# Antibody Fv design against a Mesorhizobium DUF551 domain-containing protein

Target, the DUF551 domain-containing protein: MWNPIASAPFGPSLQLAVFDQDGVHVLVFPCRKESMGWKNAATGARVEVHPTHWRPWDPEKGDWDPVRNSH

Starting Fv, with heavy (HC) and light (LC) chains each numbered sequentially: VH: EVQLVQSGAEVKKPGSSVKVSCKASGGTFRKYLVSWVRQAPGQGLEWMGGIILMASQTNYAQKFQGRVTITADESTSTAYMELSSLRSEDTAVYYCARESLSLDYSGISWGQGTLVTVSS VL: NFMLTQPHSVSESPGKTVTISCTRSSGSIGRYGVYWYQQRPGSAPTTVIYRDDERPSGVPDRFSGSIDSSSNSASLTISGLKTEDEADYYCQSRDISFISMVFGGGTKLTVL

A model of the two together, with the target as the first chain:
């Protein structure tokens, strides 16, 4: 289930997505909320993205593939 | 349906650099993972690095760290790979590959390859 | 860091079925996605399976992919073998970054 980006918490690793008229576009790496944007939680690099939605990152379940986890 | 068209073959001297381009059609280029993969004569596929344009994220294989630079230009739908300090063992066919980040996932497309020959 | 191990070669007769294995040395194979590529001599690779078991448009349904979690392996199965299936086949998966590609060593398929 995708949550609006305004509700994104600091602390945990998140999967980010951009919803637009072309569909749902997911980042395939975990991100963490920073005071001034986002960082890649796996590498620490700054992420220049304008996400619209988020959900918890769960590397044990392969959450980056929403089609397989649509239930 | 998506075509990736790469720049032409190159012959380079040791110690020089090469920059290979990969132009894409179809959809927006911004929402793709673009990878560079090479294949030396008679050898298997070897990943060099990749870029996710919409997140400005670039990763390089450890073997090429410091010698490879991967960039892209959204406005022209073109990705680039530059390899510096060329050696004879860098002789290979260089491929780009493009994977959609969309939930309407359409698989991975490959460019035709660019032969780079490094000769002394 | 991990490796994908494939048999060096497999062979089978036209009309029969062949399975090419791809074993991941560490990390769960089902978590990162498995891709399969066909490469004929002198040609660029083409994708025959993506995301474990999906076929791109134009790939015949006699190509199928599967995952076996108990052996930590993926398989490419080709039924109704044709002489045009003779090629090198590579499996590929990703590491924790989800950007890096790791390729198996490749399998030469001979159709006799």
């Amino acid at each position: 289930m995708w949550n609006p980006i305004a509700s994104a918490p600091f602390g945990p690793s998140l999967q980010l997505a951009v919803f637009d008229q072309d569909g749902v576009h997911v980042l395939v790496f975990p991100c963490r909320k920073e005071s001034m944007g986002w960082k890649n939680a796996a590498t620490g690099a700054r992420v220049e993205v304008h996400p619209t939605h988020w959900r918890p990152w769960d590397p044990e379940k392969g959450d980056w593939d929403p089609v397989r986890n649509s239930h | 349906e998506v075509q990736l068209v790469q720049s032409g073959a190159e012959v380079k001297k040791p110690g020089s650099s090469v920059k290979v381009s990969c132009k894409a059609s179809g959809g927006t280029f911004r929402k793709y993972l673009v990878s560079w993969v090479r294949q030396a004569p008679g050898q298997g596929l070897e990943w060099m690095g990749g870029i996710i344009l919409m997140a400005s994220q670039t990763n390089y294989a450890q073997k090429f760290q410091g010698r490879v630079t991967i960039t892209a230009d959204e406005s022209t739908s073109t990705a680039y790979m530059e390899l510096s300090s060329l050696r004879s063992e860098d002789t290979a066919v260089y491929y780009c590959a493009r994977e959609s980040l969309s939930l309407d996932y359409s698989g991975i497309s490959w460019g035709q390859g660019t032969l780079v020959t490094v000769s002394s | 860091n991990f490796m994908l191990t494939q048999p060096h070669s497999v062979s089978e007769s036209p009309g029969k079925t062949v399975t090419i294995s791809c074993t991941r040395s560490s990390g769960s194979i089902g978590r990162y996605g498995v891709y399969w590529y066909q490469q004929r001599p002198g040609s660029a690779p083409t994708t025959v399976i993506y995301r474990d078991d999906e076929r791109p448009s134009g790939v015949p349904d006699r190509f199928s992919g599967s995952i076996d979690s108990s052996s930590n392996s993926a398989s490419l199965t080709i039924s109704g073998l044709k002489t045009e299936d003779e090629a090198d086949y590579y499996c590929q998966s990703r590491d924790i970054s989800f950007i890096s590609m790791v390729f198996g060593g490749g399998t030469k398929l001979t159709v006799l």

Nothing here is measured; every structure and outcome is a prediction.

## The loops of both chains

Trial 1 mutates HC methionine 54 to phenylalanine and HC leucine 103 to isoleucine. The starting design, which is the first template, has no reliable pose from which to read contacts. Applied to it, the pair is predicted to be binding-neutral and is not kept. The pose stays uncertain.

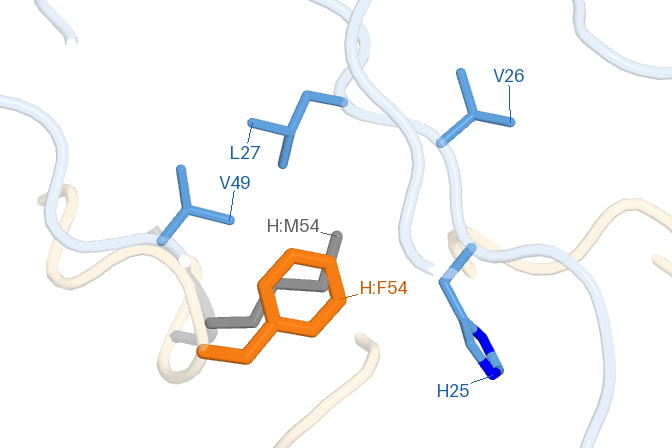
HC methionine 54 (gray) to phenylalanine (orange), with target His25, Val26, Leu27 and Val49 (blue). Only one of the repeated predictions is pictured each time, with dashes for its possible hydrogen bonds; the discussion ignores those that don't recur across predictions.

Trial 2 changes LC aspartate 53 to glutamine and LC arginine 94 to leucine, both with unknown contacts. The modelled interaction is undisturbed, and the template stays. The Fv still has no settled placement.

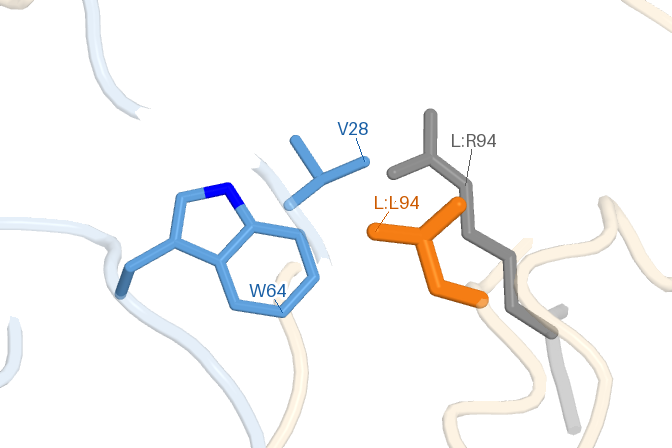
LC arginine 94 to leucine, with target Val28 and Trp64.

Trial 3 changes HC lysine 31 to tyrosine and LC tyrosine 32 to phenylalanine, again with no known contacts. The variant is predicted to perform far better than the template and replaces it. In the pose that emerges, HC Tyr31 hydrogen-bonds to target Asp20 and rests against it and His25. LC Phe32 makes no lasting contact, so the new tyrosine is the likelier cause, though it is not tested alone.

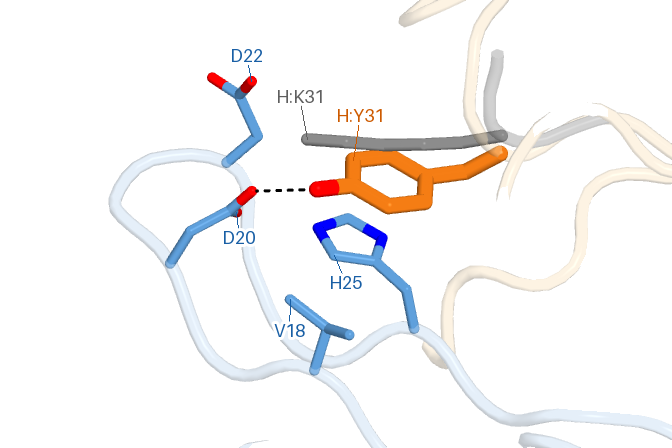
HC lysine 31 to tyrosine, with target Val18, Asp20, Asp22 and His25.

## CDR-H3 and the surrounding loops

Trial 4 mutates HC serine 56 to glycine and HC tyrosine 105 to serine. The old residues graze target Glu48 and Val67, respectively. The pair is computed to be binding-neutral and is dropped. HC Gly56 still grazes Glu48, while HC Ser105 has no stable contact, suggesting that neither old side chain contributes much.

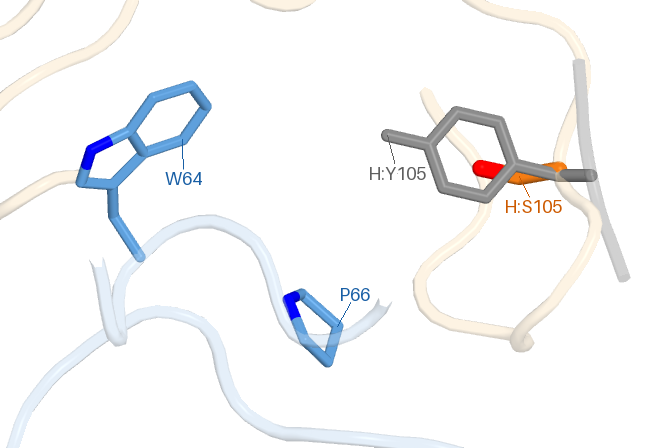
HC tyrosine 105 to serine, with target Trp64 and Pro66.

Trial 5 changes HC glutamate 99, HC tyrosine 105 and LC serine 97 to asparagine, and LC proline 56 to alanine. Only HC Tyr105 and LC Ser97 reach the target, brushing Val67 and Phe29. The predicted interaction is undisturbed, so the template stands. LC Arg51 loses its salt bridge to target Asp65 and nears Arg68, perhaps offset by a new hydrogen bond from LC Tyr35 to Asp65.

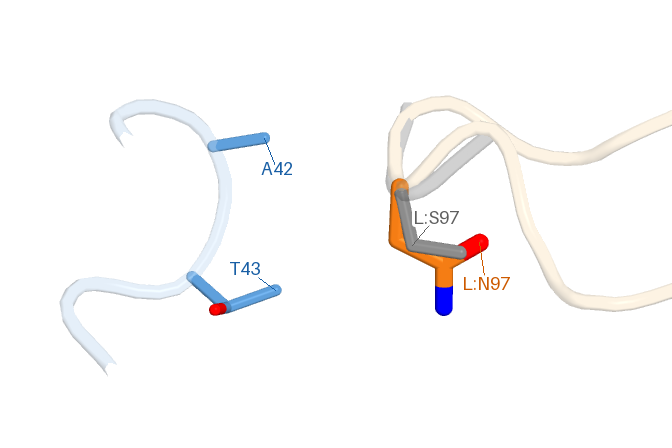
LC serine 97 to asparagine, with target Ala42 and Thr43.

Trial 6 mutates HC aspartate 104, which has no lasting contact, to proline, and HC tyrosine 105, which brushes target Val67, to aspartate. The variant is predicted to perform better and becomes the template. Neither new residue holds the target, but HC Ser56 gains a hydrogen bond to target Glu48. Proline may stiffen CDR-H3, although local contacts do not explain the gain.

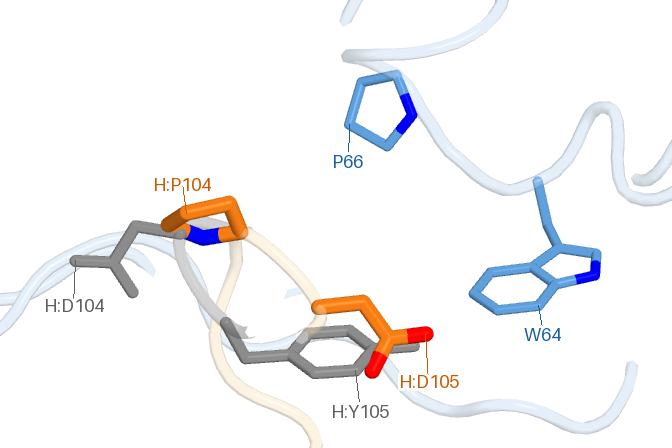
HC aspartate 104 to proline and HC tyrosine 105 to aspartate, with target Trp64 and Pro66.

Trial 7 changes HC serine 56 to threonine, HC leucine 103 to proline, LC arginine 51 to tyrosine and LC aspartate 52 to glycine. HC Ser56 bonds to target Glu48, and LC Arg51 pairs with Asp65. HC Leu103 lies against target Val24, Val26 and Pro66, with a backbone hydrogen bond to Val24. Applied to the template, the set strongly disfavors predicted binding and is discarded. Both hydrogen bonds and the salt bridge vanish. Proline lacks an amide hydrogen and tyrosine a positive charge, which plausibly explains much of the loss.

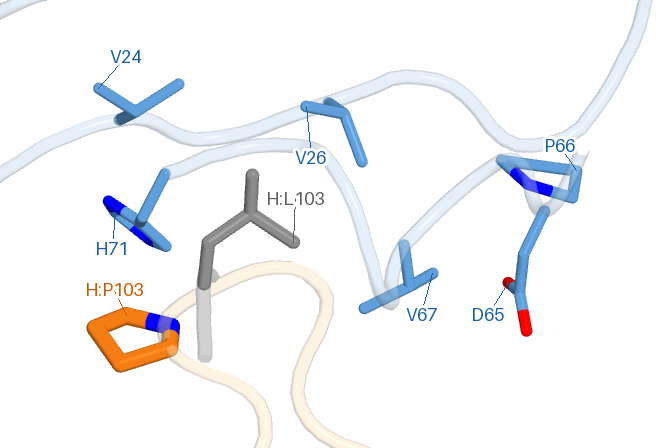
HC leucine 103 to proline, with target Val24, Val26, Pro66 and His71.

Trial 8 mutates HC tyrosine 31 to lysine, HC serine 102 to threonine, HC leucine 103 to aspartate and LC serine 97 to tyrosine. The three HC residues hydrogen-bond to target Asp20, His25 and Val24, respectively, while LC Ser97 makes only glancing contacts. Due to these mutations, the modelled interaction is severely undermined, and the template stays. No reliable pose remains, perhaps because three anchors change at once and a charge enters a nonpolar patch.

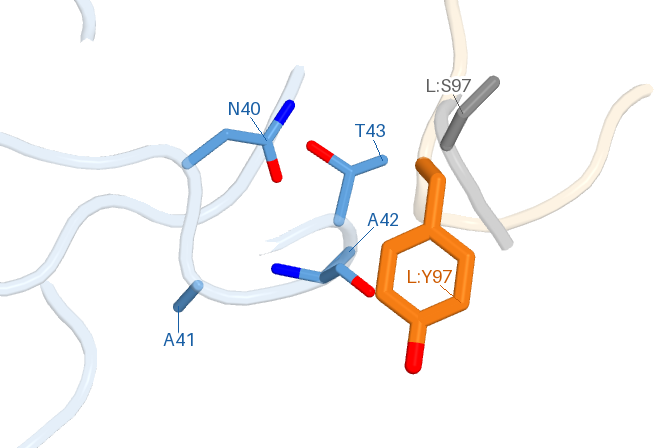
LC serine 97 to tyrosine, laid onto the earlier design's pose, with target Asn40, Ala41, Ala42 and Thr43.

## Around target Phe29 and Trp64

Trial 9 changes HC isoleucine 52, which lies against target Phe29, to arginine, and LC glutamate 54, which grazes target Arg68, to aspartate. The variant is predicted to perform far worse than the template and is dropped. HC Arg52 bonds to the target Val26 backbone and LC Asp54 pairs with Arg68. However, target Phe29 loses both HC Ile52 and LC Ile99, and HC Gln57 releases the target Arg46 backbone. The new polar contacts probably cannot replace the hydrophobic ones.

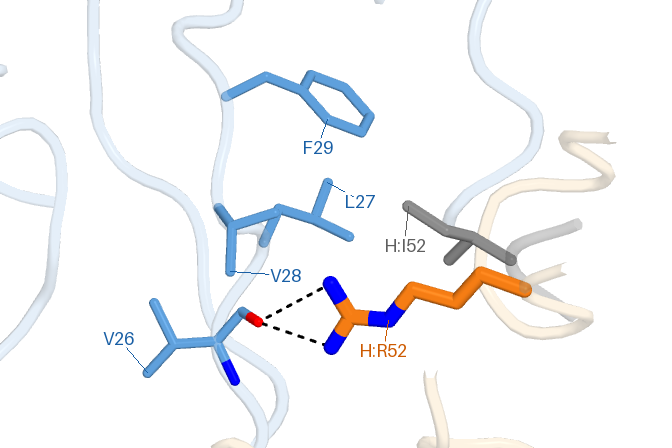
HC isoleucine 52 to arginine, with target Val26, Leu27, Val28 and Phe29.

Trial 10 mutates HC phenylalanine 29 to leucine, HC threonine 58 to isoleucine, LC isoleucine 96 to serine and LC methionine 101 to alanine. Only LC Ile96 reaches the target, skimming Ala42. The set favors binding in the prediction and joins the template. The new residues add no contacts, so the effect may be indirect. HC Met54 gains target Val26, HC Gln57 bonds to Asn40 and HC Leu103 trades Val26 for Ser70, while HC Ser56 loses its bond to Glu48.

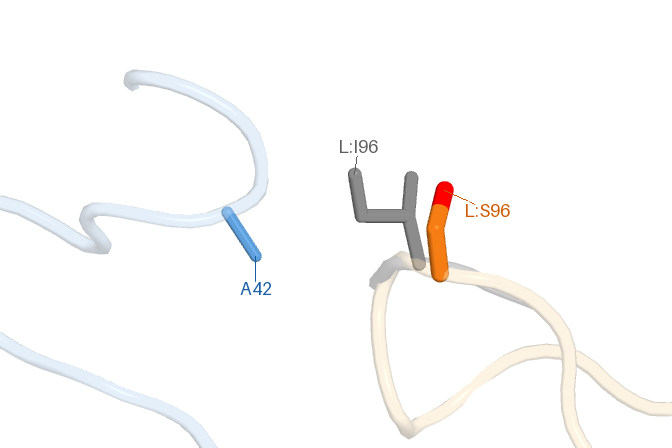
LC isoleucine 96 to serine, with target Ala42.

Trial 11 changes LC arginine 31 to threonine, LC arginine 51 to phenylalanine, LC serine 97 to asparagine and LC phenylalanine 98 to tryptophan. Both arginines and LC Phe98 contact target Trp64, and LC Arg51 also pairs with Asp65. The computed interaction is greatly undermined, and the template stands. The salt bridge goes, LC Thr31 loses the backbone hydrogen bond to target Trp64, and LC Trp98 misses that residue. A looser hold on this segment is the likely cause.

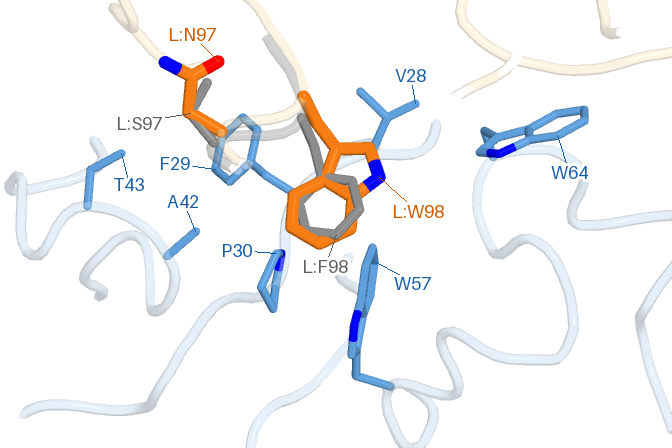
LC phenylalanine 98 to tryptophan and LC serine 97 to asparagine, with target Phe29, Pro30, Thr43, Trp57 and Trp64.

Trial 12 mutates HC serine 56, which skims target Glu48, to glycine, and LC serine 97, which skims target Phe29, Ala42 and Thr43, to threonine. The variant is expected to perform on par with the template and is not kept. LC Thr97 settles against target Thr43 while LC Arg31 leaves Pro59, possibly an even trade.

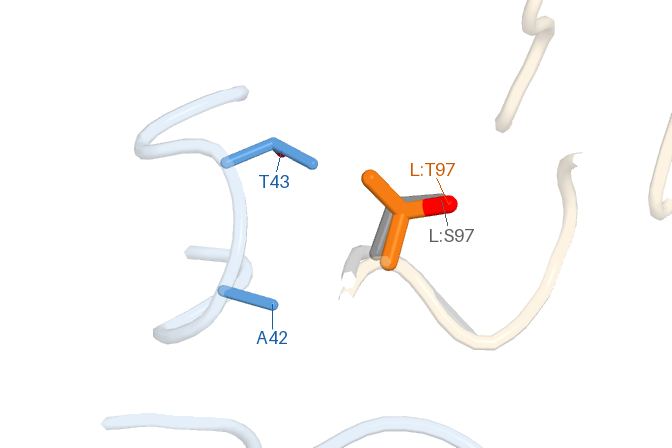
LC serine 97 to threonine, with target Ala42 and Thr43.

## Around target His25 and Asp65

Trial 13 changes HC tyrosine 31 to alanine and LC arginine 51 to isoleucine. The tyrosine holds target Asp20 and His25, and the arginine spans Trp64, Asp65 and Pro66. The pair is predicted to strongly disfavor binding and is discarded. HC Ala31 keeps only target His25, and LC Ile51 touches Arg68 instead. A new salt bridge from HC Arg30 to target Asp20 apparently cannot make up for the lost anchors.

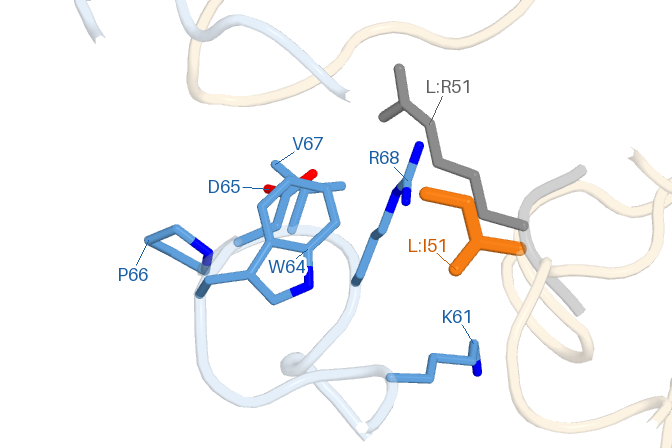
LC arginine 51 to isoleucine, with target Trp64, Asp65, Pro66 and Arg68.

Trial 14 mutates HC methionine 54, which covers target His25, Val26 and Leu27, to phenylalanine, and the peripheral LC serine 97 to asparagine. The modelled interaction is undisturbed, and the template stays. HC Phe54 exchanges target Val26 for Val18 and Val49, LC Asn97 meets Thr43, and LC Asp52 pairs with Arg68. The largely nonpolar patch around target Leu27 seems to accept either hydrophobic side chain.

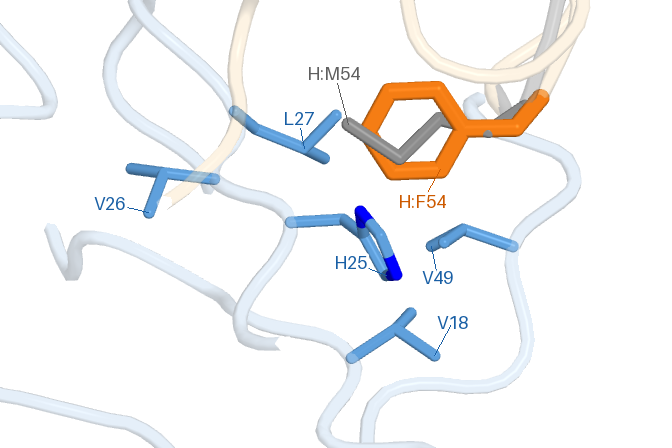
HC methionine 54 to phenylalanine, with target Val18, His25, Val26, Leu27 and Val49.

Trial 15 changes HC methionine 54, on that same patch, to tyrosine, LC glutamate 54 to lysine, LC serine 96 to leucine and LC phenylalanine 98 to methionine. LC Glu54 sits near target Asp65, LC Ser96 skims Ala42, and LC Phe98 nestles among Phe29, Pro30, Trp57 and Trp64. The variant is predicted to perform worse than the template and is dropped. HC Tyr54 bonds to the target Val26 backbone and LC Lys54 pairs with Asp65, but LC Met98 reaches only Val28 and Phe29. The lost aromatic contacts may outweigh the gains.

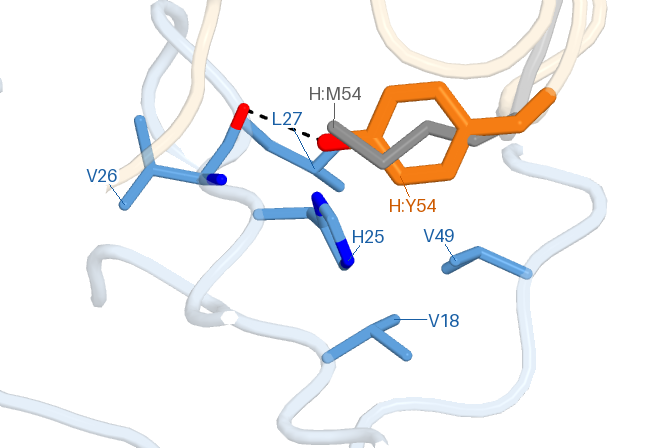
HC methionine 54 to tyrosine, with target Val18, His25, Val26 and Leu27.

Trial 16 mutates HC tyrosine 31, on target Asp20 and His25, to lysine, and LC serine 96, beside target Ala42, to isoleucine. Due to this pair, the predicted interaction is severely undermined, and the template stands. LC Ile96 still just skims Ala42, while HC Lys31 keeps target His25 and forms salt bridges with Asp20 and Asp22. The missing tyrosine is the likelier cause, since a flexible lysine is costly to fix in place and to strip of water.

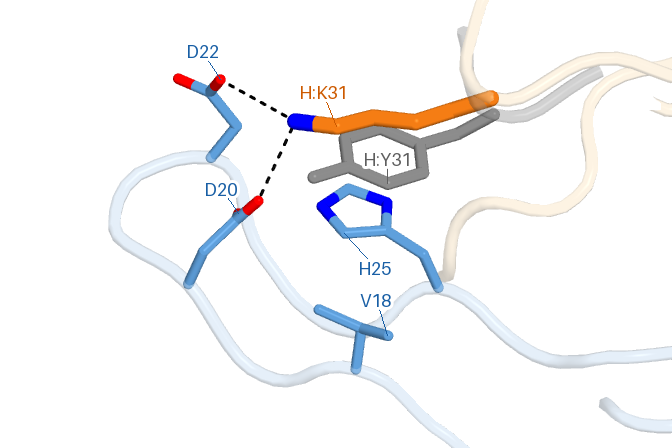
HC tyrosine 31 to lysine, with target Asp20, Asp22 and His25.

## The whole interface

The best design comes from trial 10 and also carries the mutations of trials 3 and 6. It has a confidently modelled interface and is predicted to bind far better than the start.

Its sequence: VH: EVQLVQSGAEVKKPGSSVKVSCKASGGTLRYYLVSWVRQAPGQGLEWMGGIILMASQINYAQKFQGRVTITADESTSTAYMELSSLRSEDTAVYYCARESLSLPDSGISWGQGTLVTVSS VL: NFMLTQPHSVSESPGKTVTISCTRSSGSIGRFGVYWYQQRPGSAPTTVIYRDDERPSGVPDRFSGSIDSSSNSASLTISGLKTEDEADYYCQSRDSSFISAVFGGGTKLTVL

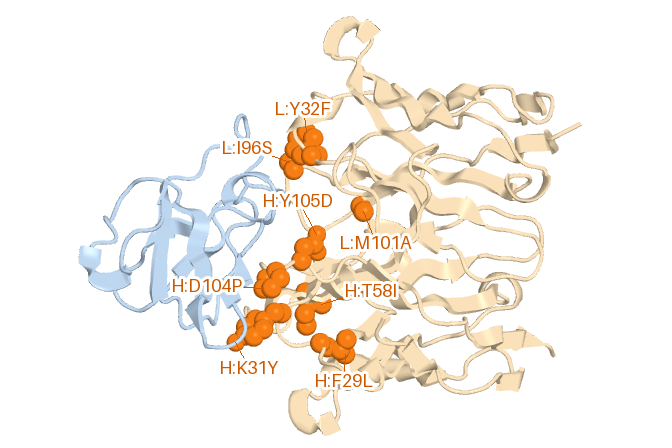
The final complex, with the target pale blue, the binder pale orange and side chains that differ from the start as orange spheres.

Along the target's Asp20 to Leu27 stretch, the predictions favor tyrosine at HC 31, offering both a ring and a hydrogen bond, and a large hydrophobic residue at HC 54. They also favor retaining the CDR-H3 arrangement, in which HC Leu101 and HC Leu103 pair with the backbone of target Val26 and Val24, and HC Ser102 bonds to His25.

Around target Phe29, they favor nonpolar HC Ile52 and LC Ile99, with LC Phe98 extending to Trp57 and Trp64 and HC Gln57 supplying hydrogen bonds. At target Trp64 and Asp65, they favor LC Arg31 and the positively charged LC Arg51. HC 56 tolerates glycine, and HC 105 and LC 97 tolerate small polar residues.

The predictions argue against lysine or alanine at HC 31, arginine at HC 52, proline or aspartate at HC 103, uncharged residues at LC 51, and replacing LC Phe98, although each is tested only alongside other mutations. In these models, extra salt bridges do not rescue designs that give up aromatic or hydrophobic anchors.